# Editing a minibinder against a Marinobacterium monooxygenase family protein

A site that mixes long, charged side chains with small polar groups and methionines poses a problem of balance: a partner must cover nonpolar surface while compensating polar groups for the water they lose. The target here, an antibiotic biosynthesis monooxygenase family protein from Marinobacterium, presented such a site, much of it on loops.

Target sequence: MYARHLTFRSTPDNRPEIEAFAGEVYAFFQTLDGFVSVVFGVSEDETEYGSFSLWDTREAAENAGRRAGEEIATRHKRVMMTKAEVKYFEAFSPAQLNRRD

Starting binder sequence: SPKVVLSPAMIDILRDAFEGWEEDEEEQRFVVDNIIDYFVREAGVEDEAIEELTREILSIGKEYGLSFEEFAELVIELAQELLEAGEAAQAQ

Modelled complex:
Amino acid sequence: MYARHLTFRSTPDNRPEIEAFAGEVYAFFQTLDGFVSVVFGVSEDETEYGSFSLWDTREAAENAGRRAGEEIATRHKRVMMTKAEVKYFEAFSPAQLNRRD
Amino acid sequence: SPKVVLSPAMIDILRDAFEGWEEDEEEQRFVVDNIIDYFVREAGVEDEAIEELTREILSIGKEYGLSFEEFAELVIELAQELLEAGEAAQAQ
């Protein structure tokens, strides 16, 4: 599994639109092959926003990012005041968090 | 009508882009473009007008070697003018 970490900067008064944008992204991710989960977050001073999404494969994560960028982020360009920073992580779980059993 | 005022968050974002522009001119353009859009979006200003103003601001900043304070004042003044033009057009 692979995690995709996206962050960008904005302002506190953009938060309502950013939350609506996140809802559109979540609904879209649920339609994609390999989607596992997503968490959206904001810094305490509400100036940095981001998402941490989990995918079956790196290719699925990269495709999701490309598709969401083209199909959703273009409608919310004004609230992303800096370019998004994107990083990919191979996901791992400590033994205490393994719930397969 | 609201005055164009940069919040502390916008000032920090603009300063970082200004100080790093020699390394990433596209990031500076992106930041200035979106700050202007933030103020003028409700006045119905088209994306092309925002992009043209951004190019003008960056050109003036380069030509005159503006300090950050002068550059930020230029952004505020020209965004206010564009906002007022957009509001006047909507009143028609």

The 92-residue minibinder met the site with its first two helices. Each round applied script-chosen edits to the current lead, the best design up to that point. All structures and binding effects described here were computed, and none was measured.

## Round 1: p.Pro2Arg + p.Asn34Arg

The binder's Pro2 lay in a loop with no steady target contact, while Asn34 in helix 2 hydrogen-bonded to the backbone of target Met80. Together, the edits greatly weakened predicted binding and were dropped. The variant could not be placed reliably, so its contacts offered no explanation and neither arginine could be singled out.

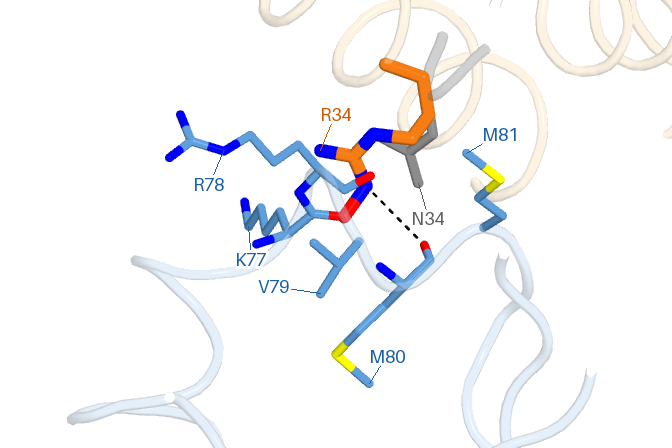
The p.Asn34Arg edit near target Lys77 through Met81, with the old side chain gray, the new one orange and target residues blue. The close-ups each come from a single predicted structure, whose polar contacts are dashed; the description keeps to bonds found in a majority of the models.

## Round 2: p.Phe30Val + p.Tyr38Trp

In binder helix 2, Phe30 rested against target Met81, Thr82 and Lys83, and Tyr38 against Asn14 and Met81. For this variant, computed affinity declined steeply, and the current lead stood. No dependable binding geometry emerged. Shrinking one packing residue while enlarging another may have spoiled the fit.

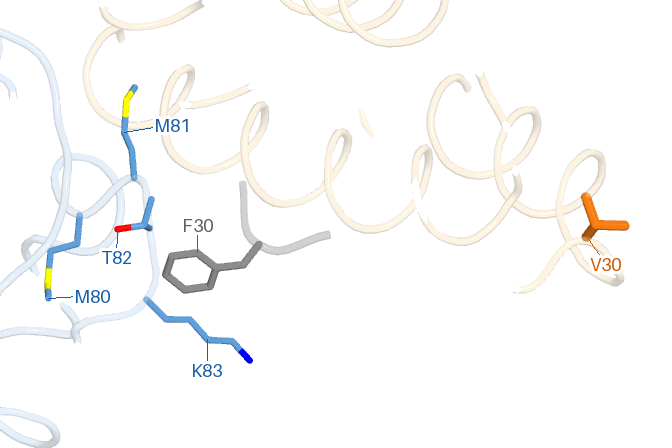
The p.Phe30Val edit, overlaid on the earlier design's pose, near target Met80 through Lys83.

## Round 3: p.Ile13Pro + p.Asp37Glu

Ile13 in binder helix 1 lay against target Arg9 and Met81, while Asp37 in helix 2 grazed Arg78. The modeled complex suggested essentially unchanged binding, and the edits were not kept. Pro13 only brushed Arg9 and Thr82, but Glu37 settled against Arg78, and binder Phe30 and Asn34 gained contacts with target Lys77. Gains along helix 2 may have offset losses on helix 1.

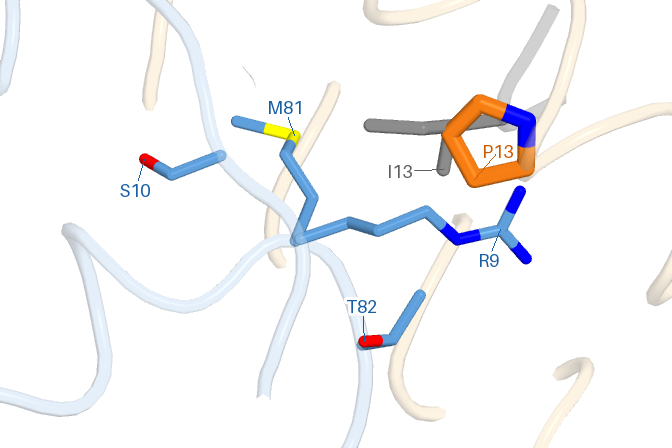
The p.Ile13Pro edit near target Arg9, Ser10, Met81 and Thr82.

## Round 4: p.Leu78Lys

The binder's Leu78, in helix 4, had no lasting contact with the target. The edit moved predicted binding essentially nowhere and was set aside. The lysine found no target partner either, probably because it lay too far from the site.

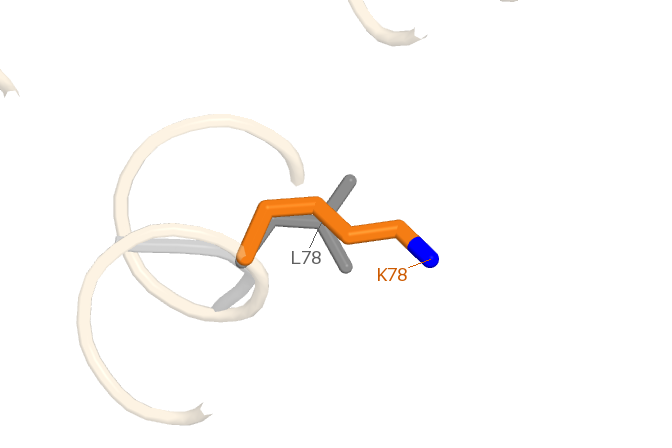
The binder's p.Leu78Lys edit, with no target residue near enough to draw.

## Round 5: p.Met10Gln + p.Asp24Tyr + p.Phe30Leu

Met10 in binder helix 1 touched target Thr11 and Met81, loop residue Asp24 grazed Lys83, and Phe30 covered Met81 through Lys83. The combination read as a predicted loss for binding and was discarded. The variant's placement was uncertain. Reduced nonpolar cover of Met81 was a possible cause, but the three effects could not be separated.

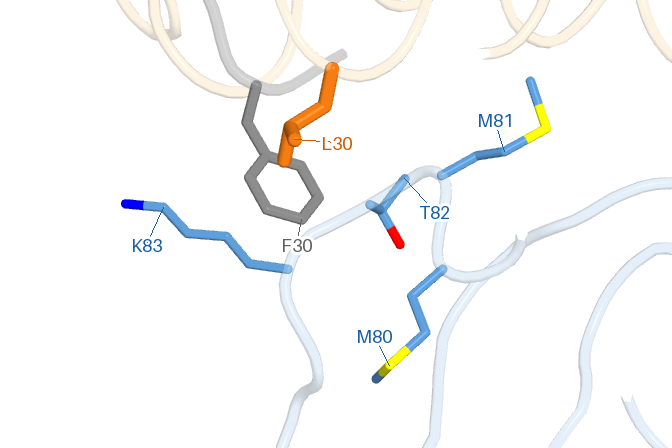
The p.Phe30Leu edit near target Met80 through Lys83.

## Round 6: p.Ala9Met + p.Glu27Gln

Ala9 in binder helix 1 touched target Thr11, and Glu27 in helix 2 lay against Lys83. These edits strengthened predicted binding, and the variant became the current lead. Met9 reached across target Ser10, Thr11 and Thr47, while Gln27 added a hydrogen bond to the Lys83 backbone. Either could have helped, apparently outweighing losses elsewhere, including the bond from binder Asn34 to target Met80.

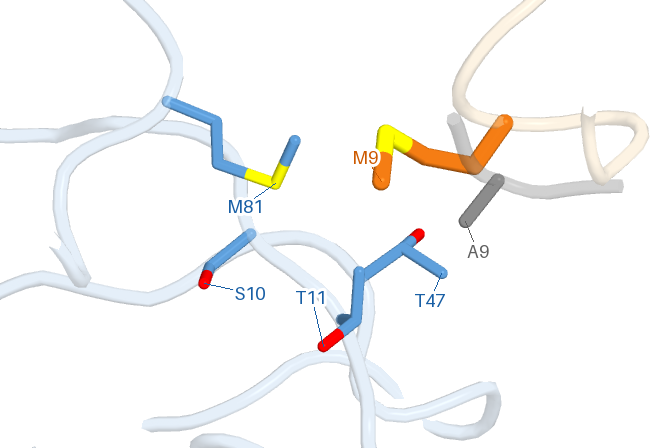
The p.Ala9Met edit near target Ser10, Thr11, Thr47 and Met81.

## Round 7: p.Asp24Tyr + p.Glu26Leu + p.Gln27Arg

All three binder residues engaged target Lys83: Asp24 and helix 2's Glu26 through salt bridges, Gln27 through packing and a backbone hydrogen bond. Computed affinity fell sharply, and the edits were dropped. No trustworthy pose remained. Removing two carboxylates and adding a cation beside a lysine probably turned attraction into repulsion.

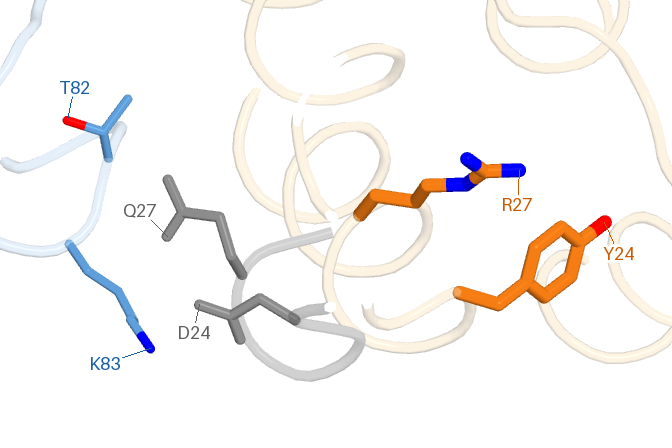
The p.Gln27Arg and p.Asp24Tyr edits, overlaid on the earlier design's pose, near target Thr82 and Lys83.

## Round 8: p.Gln27Glu + p.Asn34Arg + p.Leu53Val

Binder Gln27 bonded to the backbone of target Lys83, Asn34 now lay against Met81, and Leu53 in helix 3 had no steady partner. The model suggested tighter binding, and all three edits were carried forward. Glu27 kept the packing without the hydrogen bond, Arg34 spanned target Met80 and Met81, and Val53 stayed uninvolved. Binder Asp47 also gained a salt bridge to target Lys77, and Tyr38 regained Met81. The broader contact may have helped; evidently the arginine tried in round 1 could be accommodated in this setting.

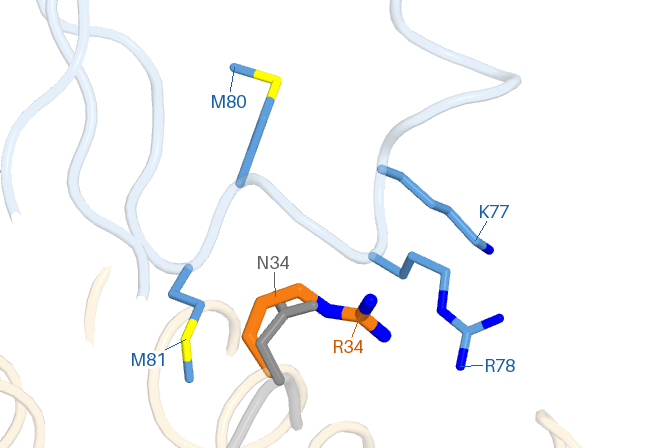
The p.Asn34Arg edit near target Lys77, Arg78, Met80 and Met81.

## Round 9: p.Tyr38Phe + p.Asp47Glu + p.Gln90Leu

Binder Tyr38 touched target Thr11, Asp13 and Met81 and hydrogen-bonded to Asp13. Asp47 in helix 3 paired with target Lys77, while Gln90 in helix 4 made no steady contact. The edits pushed predicted binding downward and were not kept. Phe38, lacking the hydroxyl, retained only packing against Asp13; Glu47 scarcely reached Lys77, and Leu90 remained unengaged. Either lost polar interaction could have been responsible.

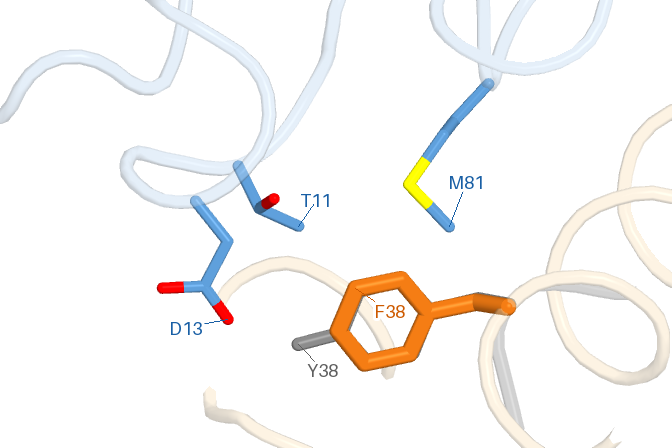
The p.Tyr38Phe edit near target Thr11, Asp13 and Met81.

## Round 10: p.Met9Ala

Binder Met9 lay across target Arg9, Ser10, Thr11 and Thr47. Its reversion amounted to a computed loss for binding, so methionine stayed. Ala9 reached only Thr11, and elsewhere binder Ile13 lost target Thr82 and Arg41 its hydrogen bond to Asn14. This lone edit isolated the value of methionine, whose long, flexible chain probably covered surface beyond a methyl group's reach.

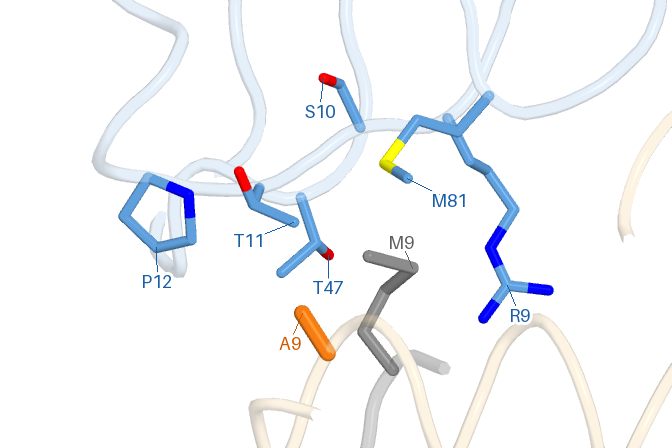
The p.Met9Ala edit near target Arg9, Ser10, Thr11 and Thr47.

## Round 11: p.Met9Ala + p.Tyr38Phe + p.Tyr64Phe

Binder Met9 covered the same patch, Tyr38 bonded to target Asp13, and Tyr64 in helix 3 had no stable contact. The edits weakened modeled binding and were discarded. Ala9 kept only Thr11, Phe38 traded its former partners for target Arg78, and Phe64 gained none. The alanine alone could have explained the decline, leaving the hydroxyl's worth uncertain.

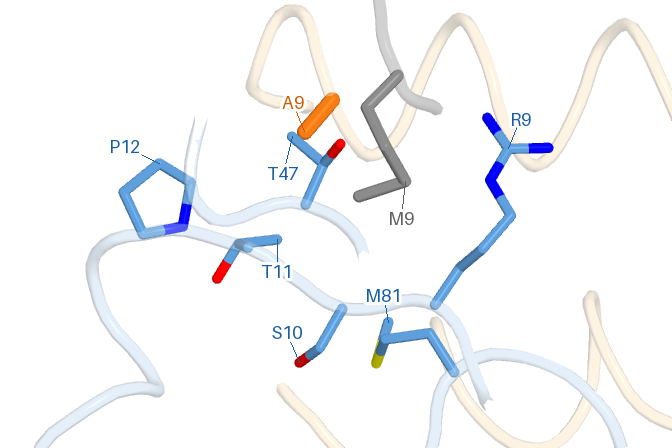
The p.Met9Ala edit of this variant beside target Arg9 through Pro12, Thr47 and Met81.

## Round 12: p.Met9Ala + p.Glu52Ala

Binder Met9, spanning the patch around target Thr11, was edited alongside Glu52, a helix 3 residue without a steady partner. Predicted affinity declined, and the current lead stood. Ala52 made no lasting contact, and Ala9 again held only Thr11, pointing to the missing methionine as the likely cause.

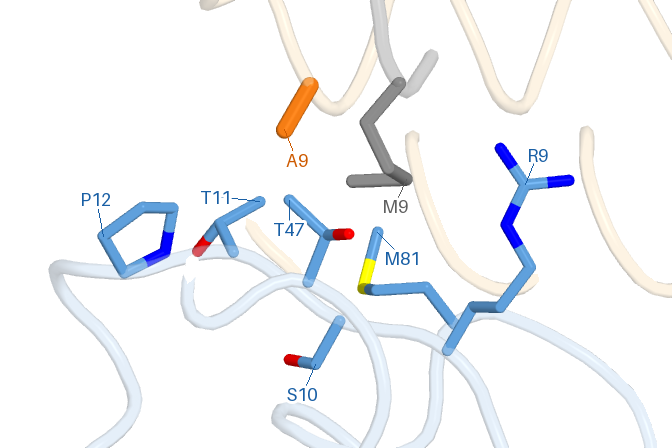
The p.Met9Ala edit among target Arg9, Ser10, Thr11 and Thr47.

## Round 13: p.Met10Asp + p.Glu27Asn + p.Ile35Val

Binder Met10 rested on target Met81 and Glu27 on Lys83, while Ile35 in helix 2 brushed Met81. Modeling suggested much looser binding, and the edits were abandoned. No convincing complex was obtained. A carboxylate is costly to desolvate against methionine, which may have mattered, as may the charge lost near Lys83.

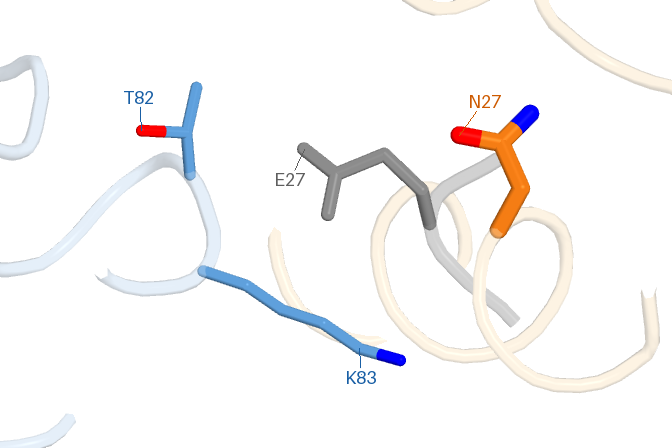
The p.Glu27Asn edit, overlaid on the earlier design's pose, near target Thr82 and Lys83.

## Round 14: p.Asp16Gln + p.Glu26Asp + p.Phe30Ile

In the current lead, Asp16 of helix 1 had no steady contact, Glu26 grazed target Lys83, and Phe30 covered Met81 through Lys83. The edits pushed computed binding upward and were adopted. Gln16 brushed target Arg9, Asp26 still grazed Lys83, and Ile30 held Thr82 and Lys83. Binder Asp24 regained its salt bridge to Lys83, and Arg34 reached target Arg78, although positions 30 and 38 lost Met81. A small reseating may have been responsible, with no single edit isolated.

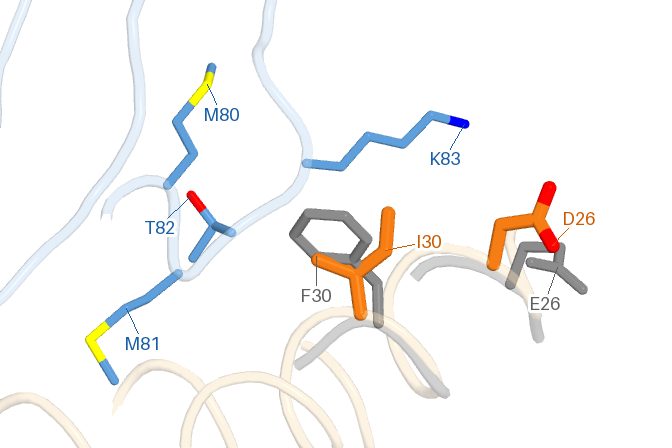
The p.Phe30Ile and p.Glu26Asp edits near target Met80 through Lys83.

## Round 15: p.Asp37Glu

Binder Asp37 now lay against target Arg78 and formed a salt bridge with it. The edit registered as a predicted gain for binding and was kept. Glu37 made the same interactions, so the contacts did not explain the gain. Its extra methylene perhaps eased the geometry of the ion pair, a benefit that the proline or the different surroundings could have masked in round 3.

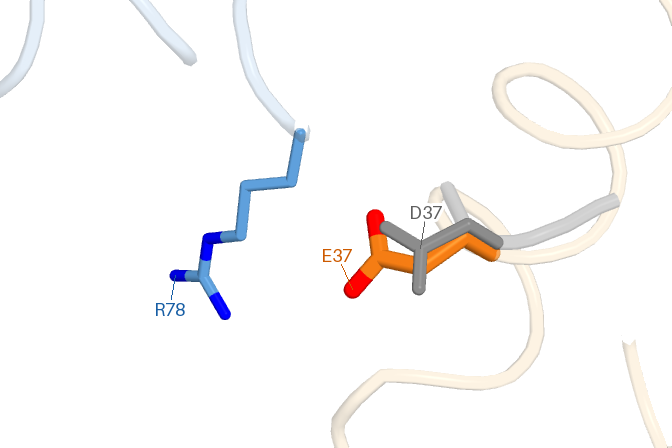
The p.Asp37Glu edit beside target Arg78.

## Round 16: p.Asp26Met

Binder Asp26 made only glancing contact with target Lys83. The edit greatly weakened predicted binding and was dropped. Met26 found no steady partner, but so small a change in contact hardly explained the result. The carboxylate may have attracted Lys83 from a distance or stabilized the beginning of helix 2.

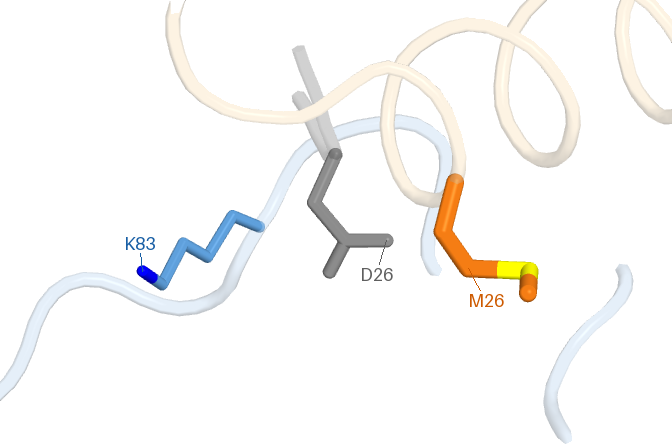
The p.Asp26Met edit beside target Lys83.

## The final design

The best design came from round 15 and was predicted to bind far better than the start, with a confidently modeled interface. It carried p.Ala9Met + p.Asp16Gln + p.Glu26Asp + p.Phe30Ile + p.Asn34Arg + p.Asp37Glu + p.Leu53Val.

Final binder sequence: SPKVVLSPMMIDILRQAFEGWEEDEDEQRIVVDRIIEYFVREAGVEDEAIEEVTREILSIGKEYGLSFEEFAELVIELAQELLEAGEAAQAQ

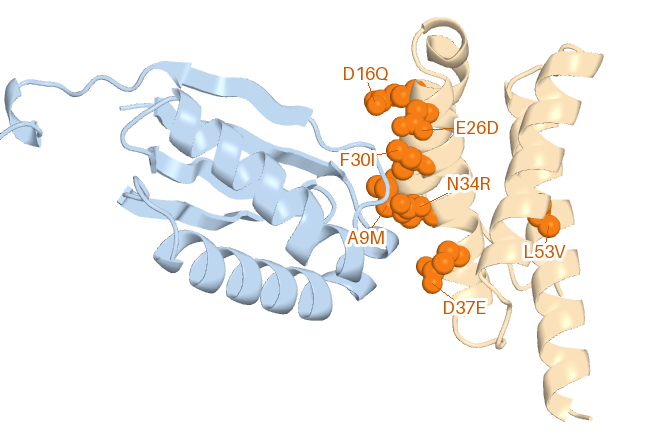
The whole final complex, with the target pale blue, the binder pale orange and side chains that differ from the start as orange spheres.

## What this target wants from a binder

The predictions favored nonpolar reach along binder helix 1: Met9 over target Ser10, Thr11 and Thr47, Met10 on Met81, and Ile13 against Arg9 and Thr82. They also favored acidic binder residues at 24, 26 and 27 around target Lys83, and glutamate at 37 opposite Arg78. Single edits supported Met9, Asp26 and Glu37; the other preferences rested on combined edits and modeled contacts.

Along helix 2, the favored design placed hydrophobic Ile30 and Val31 against target Thr82. Large polar side chains supplied hydrogen bonds, from binder Arg34 to the backbone of target Lys77, Tyr38 to Asp13 and Arg41 to Asn14.

The clearest things to avoid were alanine at binder position 9 and methionine at 26. The predictions also disfavored combinations that made position 10 polar, replaced Tyr38 or stripped negative charge from around target Lys83.